Side-chain substitutions in a minibinder against glutamyl-tRNA(Gln) amidotransferase subunit E

The target was bacterial glutamyl-tRNA(Gln) amidotransferase subunit E, or possibly one domain of it. Its site was mostly helical, with a few loop residues, and mixed charged, polar and nonpolar side chains.

Target sequence: MPSEEQLQAELQAAMKAGDKLKLLVLRDVITAIKNLKVEKMVSSLGEADIAQILRKEANKRAEAAEFARQANRQDLIEKNVREKEILESYLPQQLSVEELEAAIRQIAQEVGGYQIGPVMSKLRERFAGRFDGKLASELVKKLAAQG

Starting binder, 66 residues: RTPIEERDYRIFWELMGLEFILKGIFDFLLEYTLKNGLENDPDARRALYTVRRAYRITIALAREVA

Predicted starting complex, target first:
């Protein structure tokens, strides 16, 4: 998980390499960092805030790629997919939906049920930063209903 | 590279230089605001918002010429 300082170093490297796409992606991240600093009125952000920003920026590209697909704009699909990949490269390896579902089942067996609180607590303990909390809670509810 | 593509290339990198300057101004203003207890001062907040907006516009323009 990169710090703000490491993201700035990545920005400088992208400038030196002339990598326009990566440069623009990283500047969007820096913009979001500045927005959050003003929102919180702080001079620095922690790793959790930076991870949240990176995930949010990646999700925006996933949504933009979906809009581009509906509009038959292959160029925009490819651009947004590439930007999403750059952003995800800075996140810890994310669990796939299948991996997250399997982890939820295993934890539910360990805690004796699909109770949201205990299952989510164990997920955060074992897989910190590797899953979307909203998706995980939806999956726990889904599996609880099946079970 | 065509002459138009060369012009856009130069504009792109000039905008990146402007962005660097705006980042520095923003960081200074934020640090100054926090150091002097101006977190709730409406003029300090307006200045931060203005620089943040200029920063965002600069990036949007760079995307247009990229």
């Amino acid at each position: 998980m990169p710090s703000e300082e490491q993201l700035q170093a990545e920005l400088q490297a992208a400038m030196k390499a002339g990598d326009k796409l990566k440069l623009l992606v990283l500047r969007d991240v820096i913009t979001a960092i500045k927005n959050l600093k003003v929102e919180k009125m702080v001079s620095s952000l922690g790793e959790a805030d930076i991870a949240q920003i990176l995930r949010k920026e990646a999700n925006k590209r996933a949504e933009a790629a979906e809009f581009a697909r509906q509009a038959n704009r292959q160029d925009l699909i490819e651009k947004n997919v590439r930007e999403k990949e750059i952003l995800e490269s800075y996140l810890p390896q994310q669990l796939s939906v299948e991996e997250l579902e399997a982890a939820i089942r295993q934890i539910a067996q360990e805690v004796g049920g699909y109770q949201i609180g205990p299952v989510m607590s164990k997920l955060r303990e074992r897989f910190a930063g590797r899953f979307d909390g909203k998706l995980a809670s939806e999956l726990v509810k889904k599996l609880a209903a099946q079970g | 590279r065509t002459p138009i593509e060369e012009r856009d290339y130069r504009i792109f990198w000039e905008l990146m230089g402007l962005e660097f300057i705006l980042k520095g101004i923003f960081d200074f203003l934020l640090e100054y605001t926090l150091k002097n207890g101006l977190e709730n001062d409406p003029d300090a907040r307006r200045a931060l918002y203005t620089v943040r907006r200029a920063y965002r516009i600069t990036i949007a323009l760079a995307r247009e010429v990229a």

All structures and binding changes here were predicted by computation, not observed in experiments. Each candidate was made from the parent, meaning the best design up to that point.

The first candidate carried Tyr9→Lys + Tyr55→Leu, in the binder's first and second helices respectively. The starting design could not be placed reliably on the target, so neither tyrosine had assignable contacts. With these substitutions, binding was predicted to stay about the same. The placement remained uncertain, and the starting design stayed the parent.

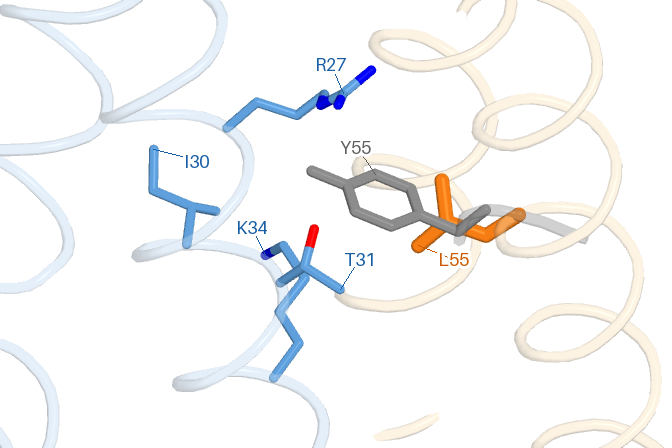
Binder Tyr55→Leu, with the old side chain gray, the new one orange, and target Arg27, Ile30, Thr31 and Lys34 blue. In every panel, a dashed line is a polar contact in that particular model; the description keeps to bonds found in a majority of the models.

Tyr9→Asp + Glu39→Ala changed the first helix and a loop, again with no reliable earlier contacts. This was likely a far better binder than the parent. Binder Asp9 formed a salt bridge with target Lys20, and Ala39 rested against target Met41. An acid suits a lysine, and a small nonpolar group suits a methionine, but neither substitution could be credited alone. Both were carried forward in the new parent.

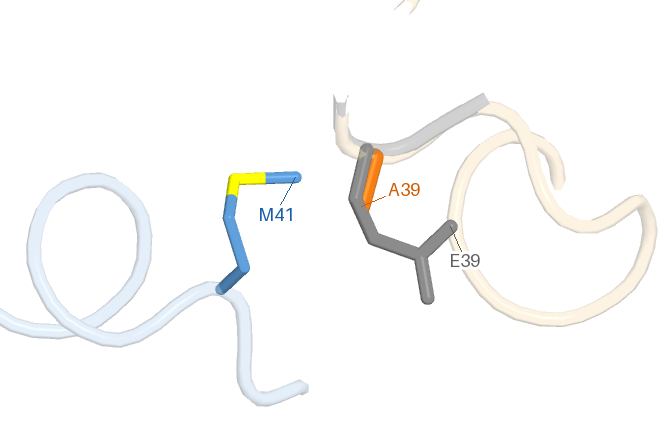
Binder Glu39→Ala with target Met41.

Trp13→Leu replaced a first-helix ring that lay against target Gly18, Lys20 and Leu23. Afterward, the binder was expected to bind far more loosely. Leucine made no lasting contact, which suggested that hydrophobicity without tryptophan's broad surface was insufficient.

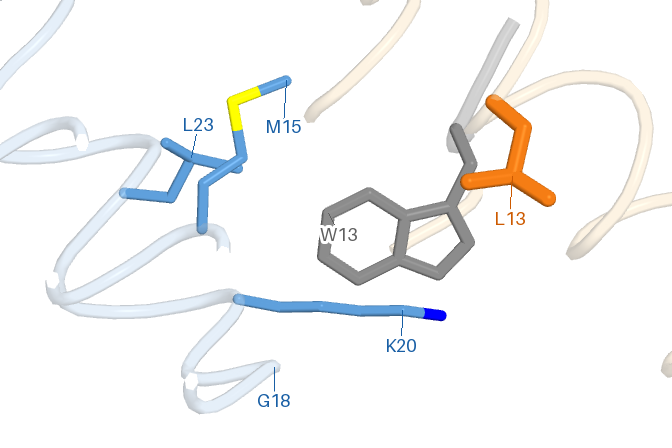
Binder Trp13→Leu with target Met15, Gly18, Lys20 and Leu23.

Phe12→Met altered the neighboring binder residue, which touched target Lys20, Leu23 and Leu24. Predicted affinity was severely compromised. Methionine only grazed target Arg27, and binder Trp13 lost its contacts too, although Met16 gained one with target Met15. The phenyl ring probably helped seat this whole stretch of helix.

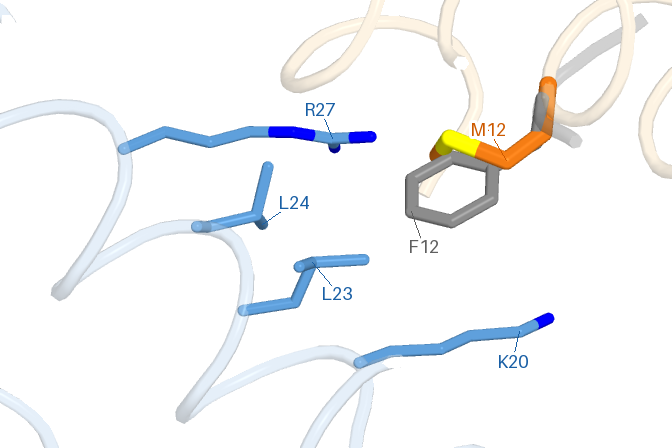
Binder Phe12→Met with target Lys20, Leu23, Leu24 and Arg27.

Arg63→Phe changed a second-helix residue that touched target Leu24 and formed salt bridges with Asp28 and Glu83, while lying near the target's positive Arg61 and Lys79. Computed affinity fell relative to the parent. Phenylalanine kept only the Leu24 contact, so the salt bridges apparently outweighed any repulsion the arginine had suffered.

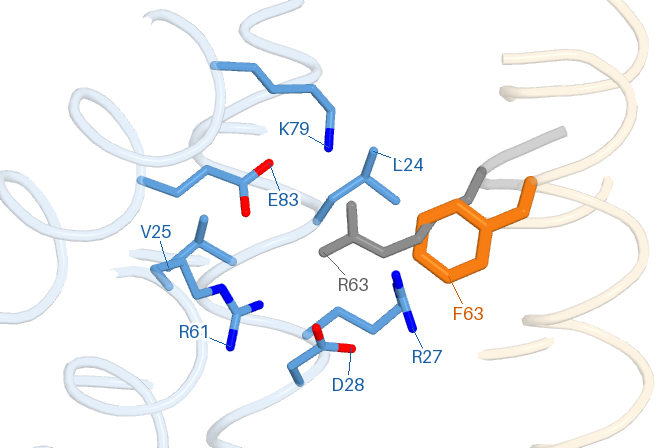
Binder Arg63→Phe with target Leu24, Asp28, Arg61, Lys79 and Glu83.

Trp13→Asn + Leu30→Met replaced the ring on target Gly18, Lys20 and Leu23, along with a first-helix leucine on target Lys37 and Ser43. The modelled hold became much looser. Met30 kept the leucine's partners and added target Val38, Met41 and Val42, but Asn13 found no stable partner. Given the Trp13→Leu result, losing the ring was the likelier cause, though Met30 was never tested alone.

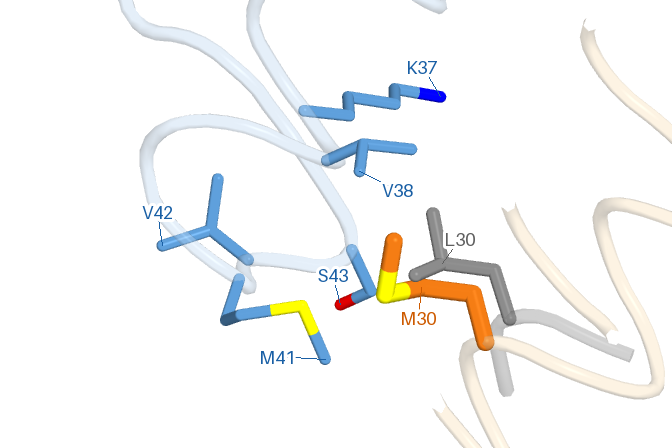
Binder Leu30→Met with target Lys37, Val38, Met41, Val42 and Ser43.

Trp13→Ile put a branched side chain in place of the same ring beside target Gly18, Lys20 and Leu23. With it, binding was predicted to weaken greatly. Like leucine, isoleucine failed to stay in contact, presumably because it could not span the patch.

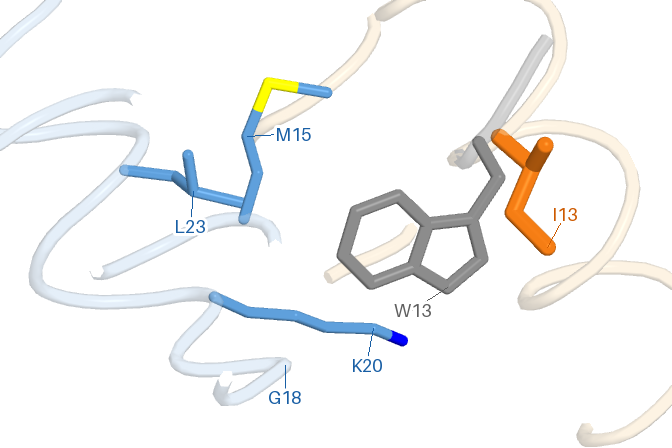
Binder Trp13→Ile with target Met15, Gly18, Lys20 and Leu23.

Glu19→Lys + Ile59→Ala changed a residue in each helix. Both touched target Arg27, and Glu19 also formed a salt bridge with it. This was likely a far poorer binder than the parent. Lys19 lay against target Leu11 and Arg27 without the bridge, while Ala59 only brushed target Arg27 and Asp28. Charge reversal, lost packing or both could have been responsible.

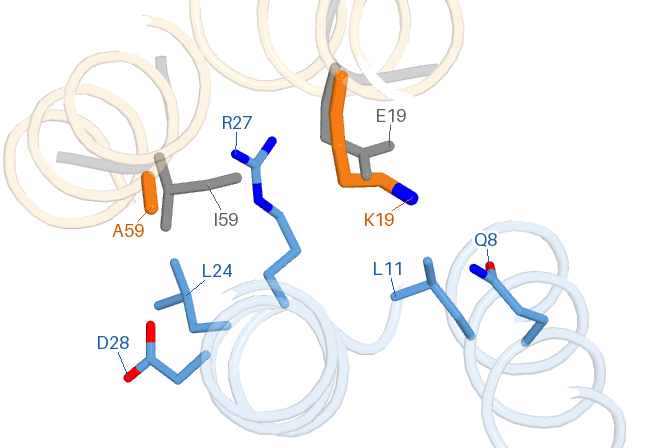
Binder Glu19→Lys + Ile59→Ala with target Leu11, Arg27 and Asp28.

Phe26→Trp enlarged a first-helix ring resting on target Lys34 and Val38. The binder was then expected to bind much less tightly. Tryptophan kept both partners, but binder Arg52 lost its hydrogen bond to target Asn35. The extra bulk may have disturbed the fit, though the contacts did not explain so large an effect.

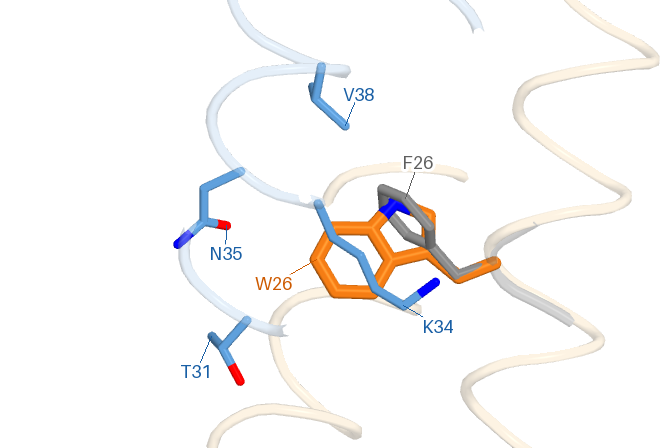
Binder Phe26→Trp with target Thr31, Lys34, Asn35 and Val38.

Tyr55→Trp exchanged a second-helix ring that touched target Ile30, Thr31 and Lys34. Predicted affinity was compromised. Tryptophan retained Ile30 and Lys34 but lost Thr31, suggesting that tyrosine's shape matched this surface better.

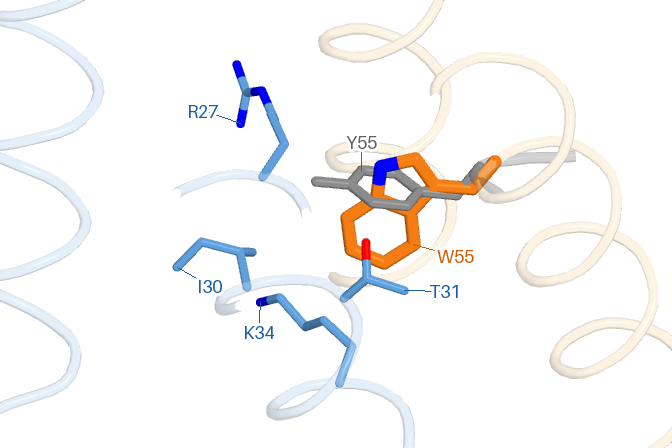
Binder Tyr55→Trp with target Arg27, Ile30, Thr31 and Lys34.

Trp13→Tyr offered a different aromatic in place of the one on target Gly18, Lys20 and Leu23. Computed affinity fell, though less than with the other replacements here. Tyrosine touched target Met15 and Lys20 and hydrogen-bonded to the Gly18 backbone, but lost Leu23. A smaller ring apparently did part of tryptophan's job.

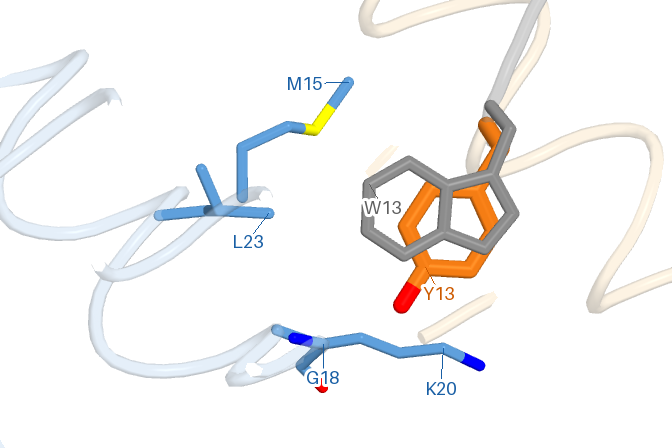
Binder Trp13→Tyr with target Met15, Gly18, Lys20 and Leu23.

Phe26→Glu put an acid where the ring had met target Lys34 and Val38. The modelled hold loosened. Glutamate made no persistent contact, even with the lysine. Binder Leu30 also lost target Lys37, and Leu34 lost target Met41 and Val42, so phenylalanine probably supported packing farther along the helix.

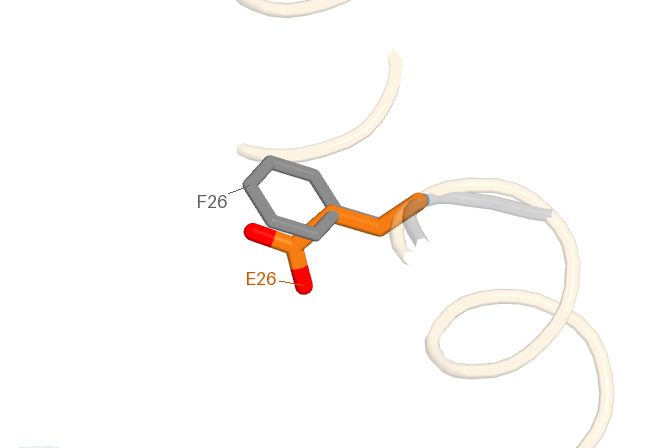
Binder Phe26→Glu, with the old binder overlaid on the new pose and no target residue near enough to draw.

Leu34→Phe altered a first-helix residue nestled against the target loop of Met41, Val42 and Ser43. Binding was predicted to weaken sharply. Phenylalanine merely skimmed Met41, perhaps because a rigid ring could not settle where leucine had.

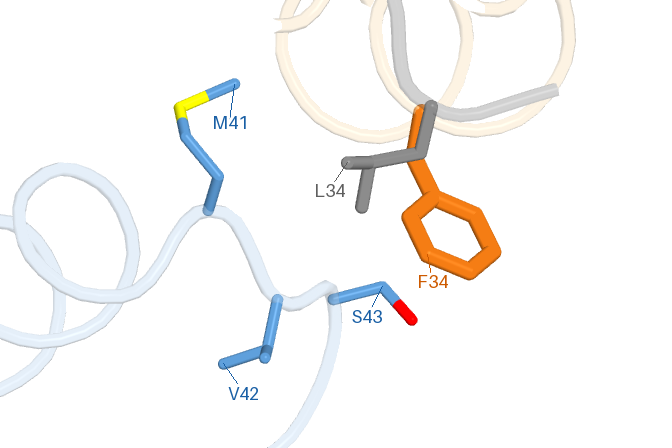
Binder Leu34→Phe with target Met41, Val42 and Ser43.

Leu34→Trp replaced the same leucine on target Met41, Val42 and Ser43. The candidate was likely a much poorer binder than the parent. Tryptophan reached Val42 and Ser43 but not Met41. Taken together, the two aromatic variants suggested that this loop preferred a compact aliphatic partner.

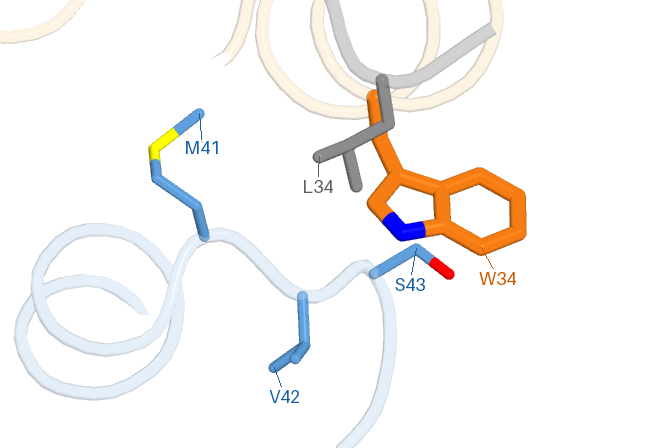
Binder Leu34→Trp with target Met41, Val42 and Ser43.

Asp9→Trp exchanged the acid paired with target Lys20. Afterward, the binder was expected to bind far more loosely. Tryptophan leaned on Lys20 without a salt bridge, and binder Trp13 lost target Gly18 and Lys20. The charge pair probably mattered, although crowding by the new ring may also have contributed.

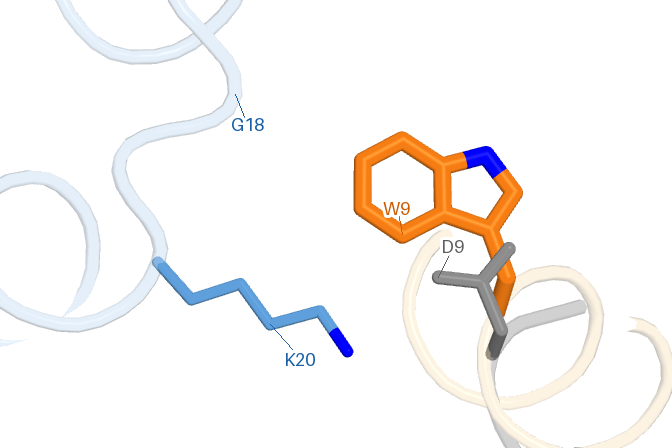
Binder Asp9→Trp with target Gly18 and Lys20.

Lys23→Asp reversed the charge of a first-helix residue lying against target Lys34. Predicted affinity improved, and this candidate became the parent. Asp23 formed salt bridges with target Arg27 and Lys34, plausibly turning repulsion into attraction. Binder Tyr55 gained a hydrogen bond to target Arg27, while Glu19 lost its bridge to that arginine. Binder Asp27 also paired with target Lys34, but that pairing had appeared in many poorer candidates and was unlikely to explain the gain alone.

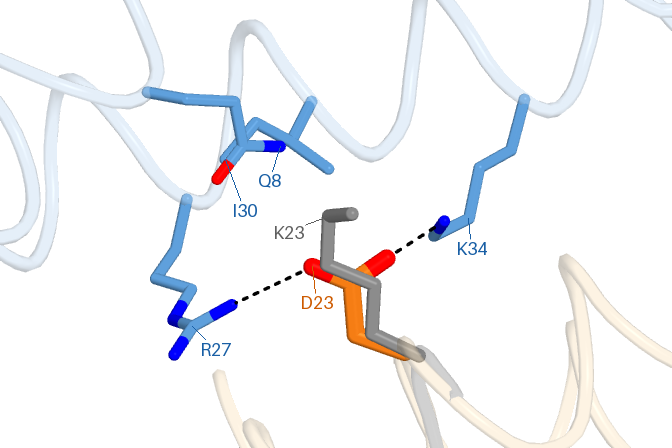
Binder Lys23→Asp with target Gln8, Arg27, Ile30 and Lys34.

Arg52→Val shortened a second-helix residue that touched and hydrogen-bonded to target Asn35. Computed affinity rose relative to the parent, and the substitution was kept. Valine still touched Asn35, without the hydrogen bond. Binder Thr33 reached target Met41, Arg45 hydrogen-bonded to the backbone of target Val38, and Glu19 regained its bridge to target Arg27 as Tyr55 lost its bond there. The smaller side chain may have let the helices settle more favorably.

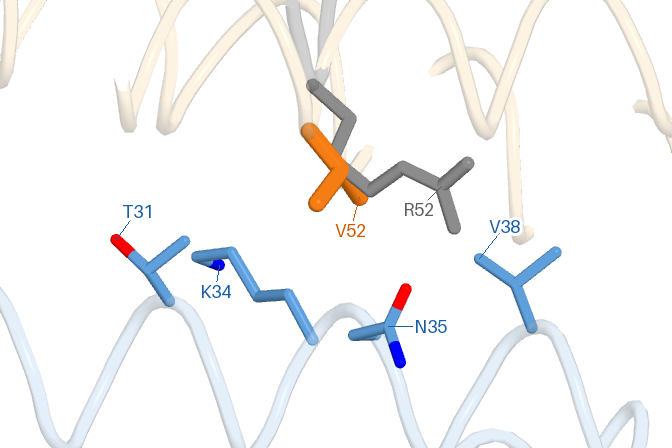
Binder Arg52→Val with target Thr31, Lys34, Asn35 and Val38.

The best design overall combined Tyr9→Asp + Lys23→Asp + Glu39→Ala + Arg52→Val. It was predicted to bind far better than the start, with a confidently modelled interface.

Final sequence: RTPIEERDDRIFWELMGLEFILDGIFDFLLEYTLKNGLANDPDARRALYTVVRAYRITIALAREVA

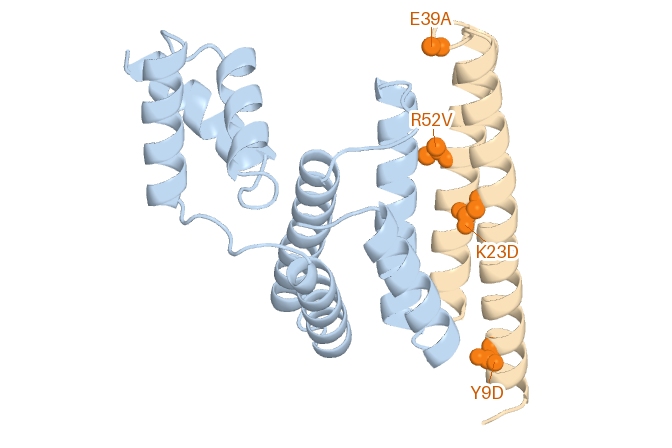
The whole final complex, with the target pale blue, the binder pale orange and side chains that differ from the start as orange spheres.

The predictions favored a binder with acids facing the target's basic residues: Asp9 at Lys20, and Asp23 between Arg27 and Lys34, flanked by binder Glu19 and Asp27. They favored a positive Arg63 opposite target Asp28 and Glu83. Packing rested on binder Phe12 and Trp13 around target Lys20 and Leu23, Phe26 and Tyr55 around target Lys34, and Leu34 against the target's Met41 loop. Compact nonpolar residues suited binder position 52 and possibly 39, while Glu19 and Ile59 were supported only as a pair.

The changes to avoid in the binder, by the same predictions, were smaller side chains at 12 and 13, an acid at 26, tryptophan at 9, 26 or 55, aromatics at 34 or 63, and lysine facing the target's Arg27 and Lys34.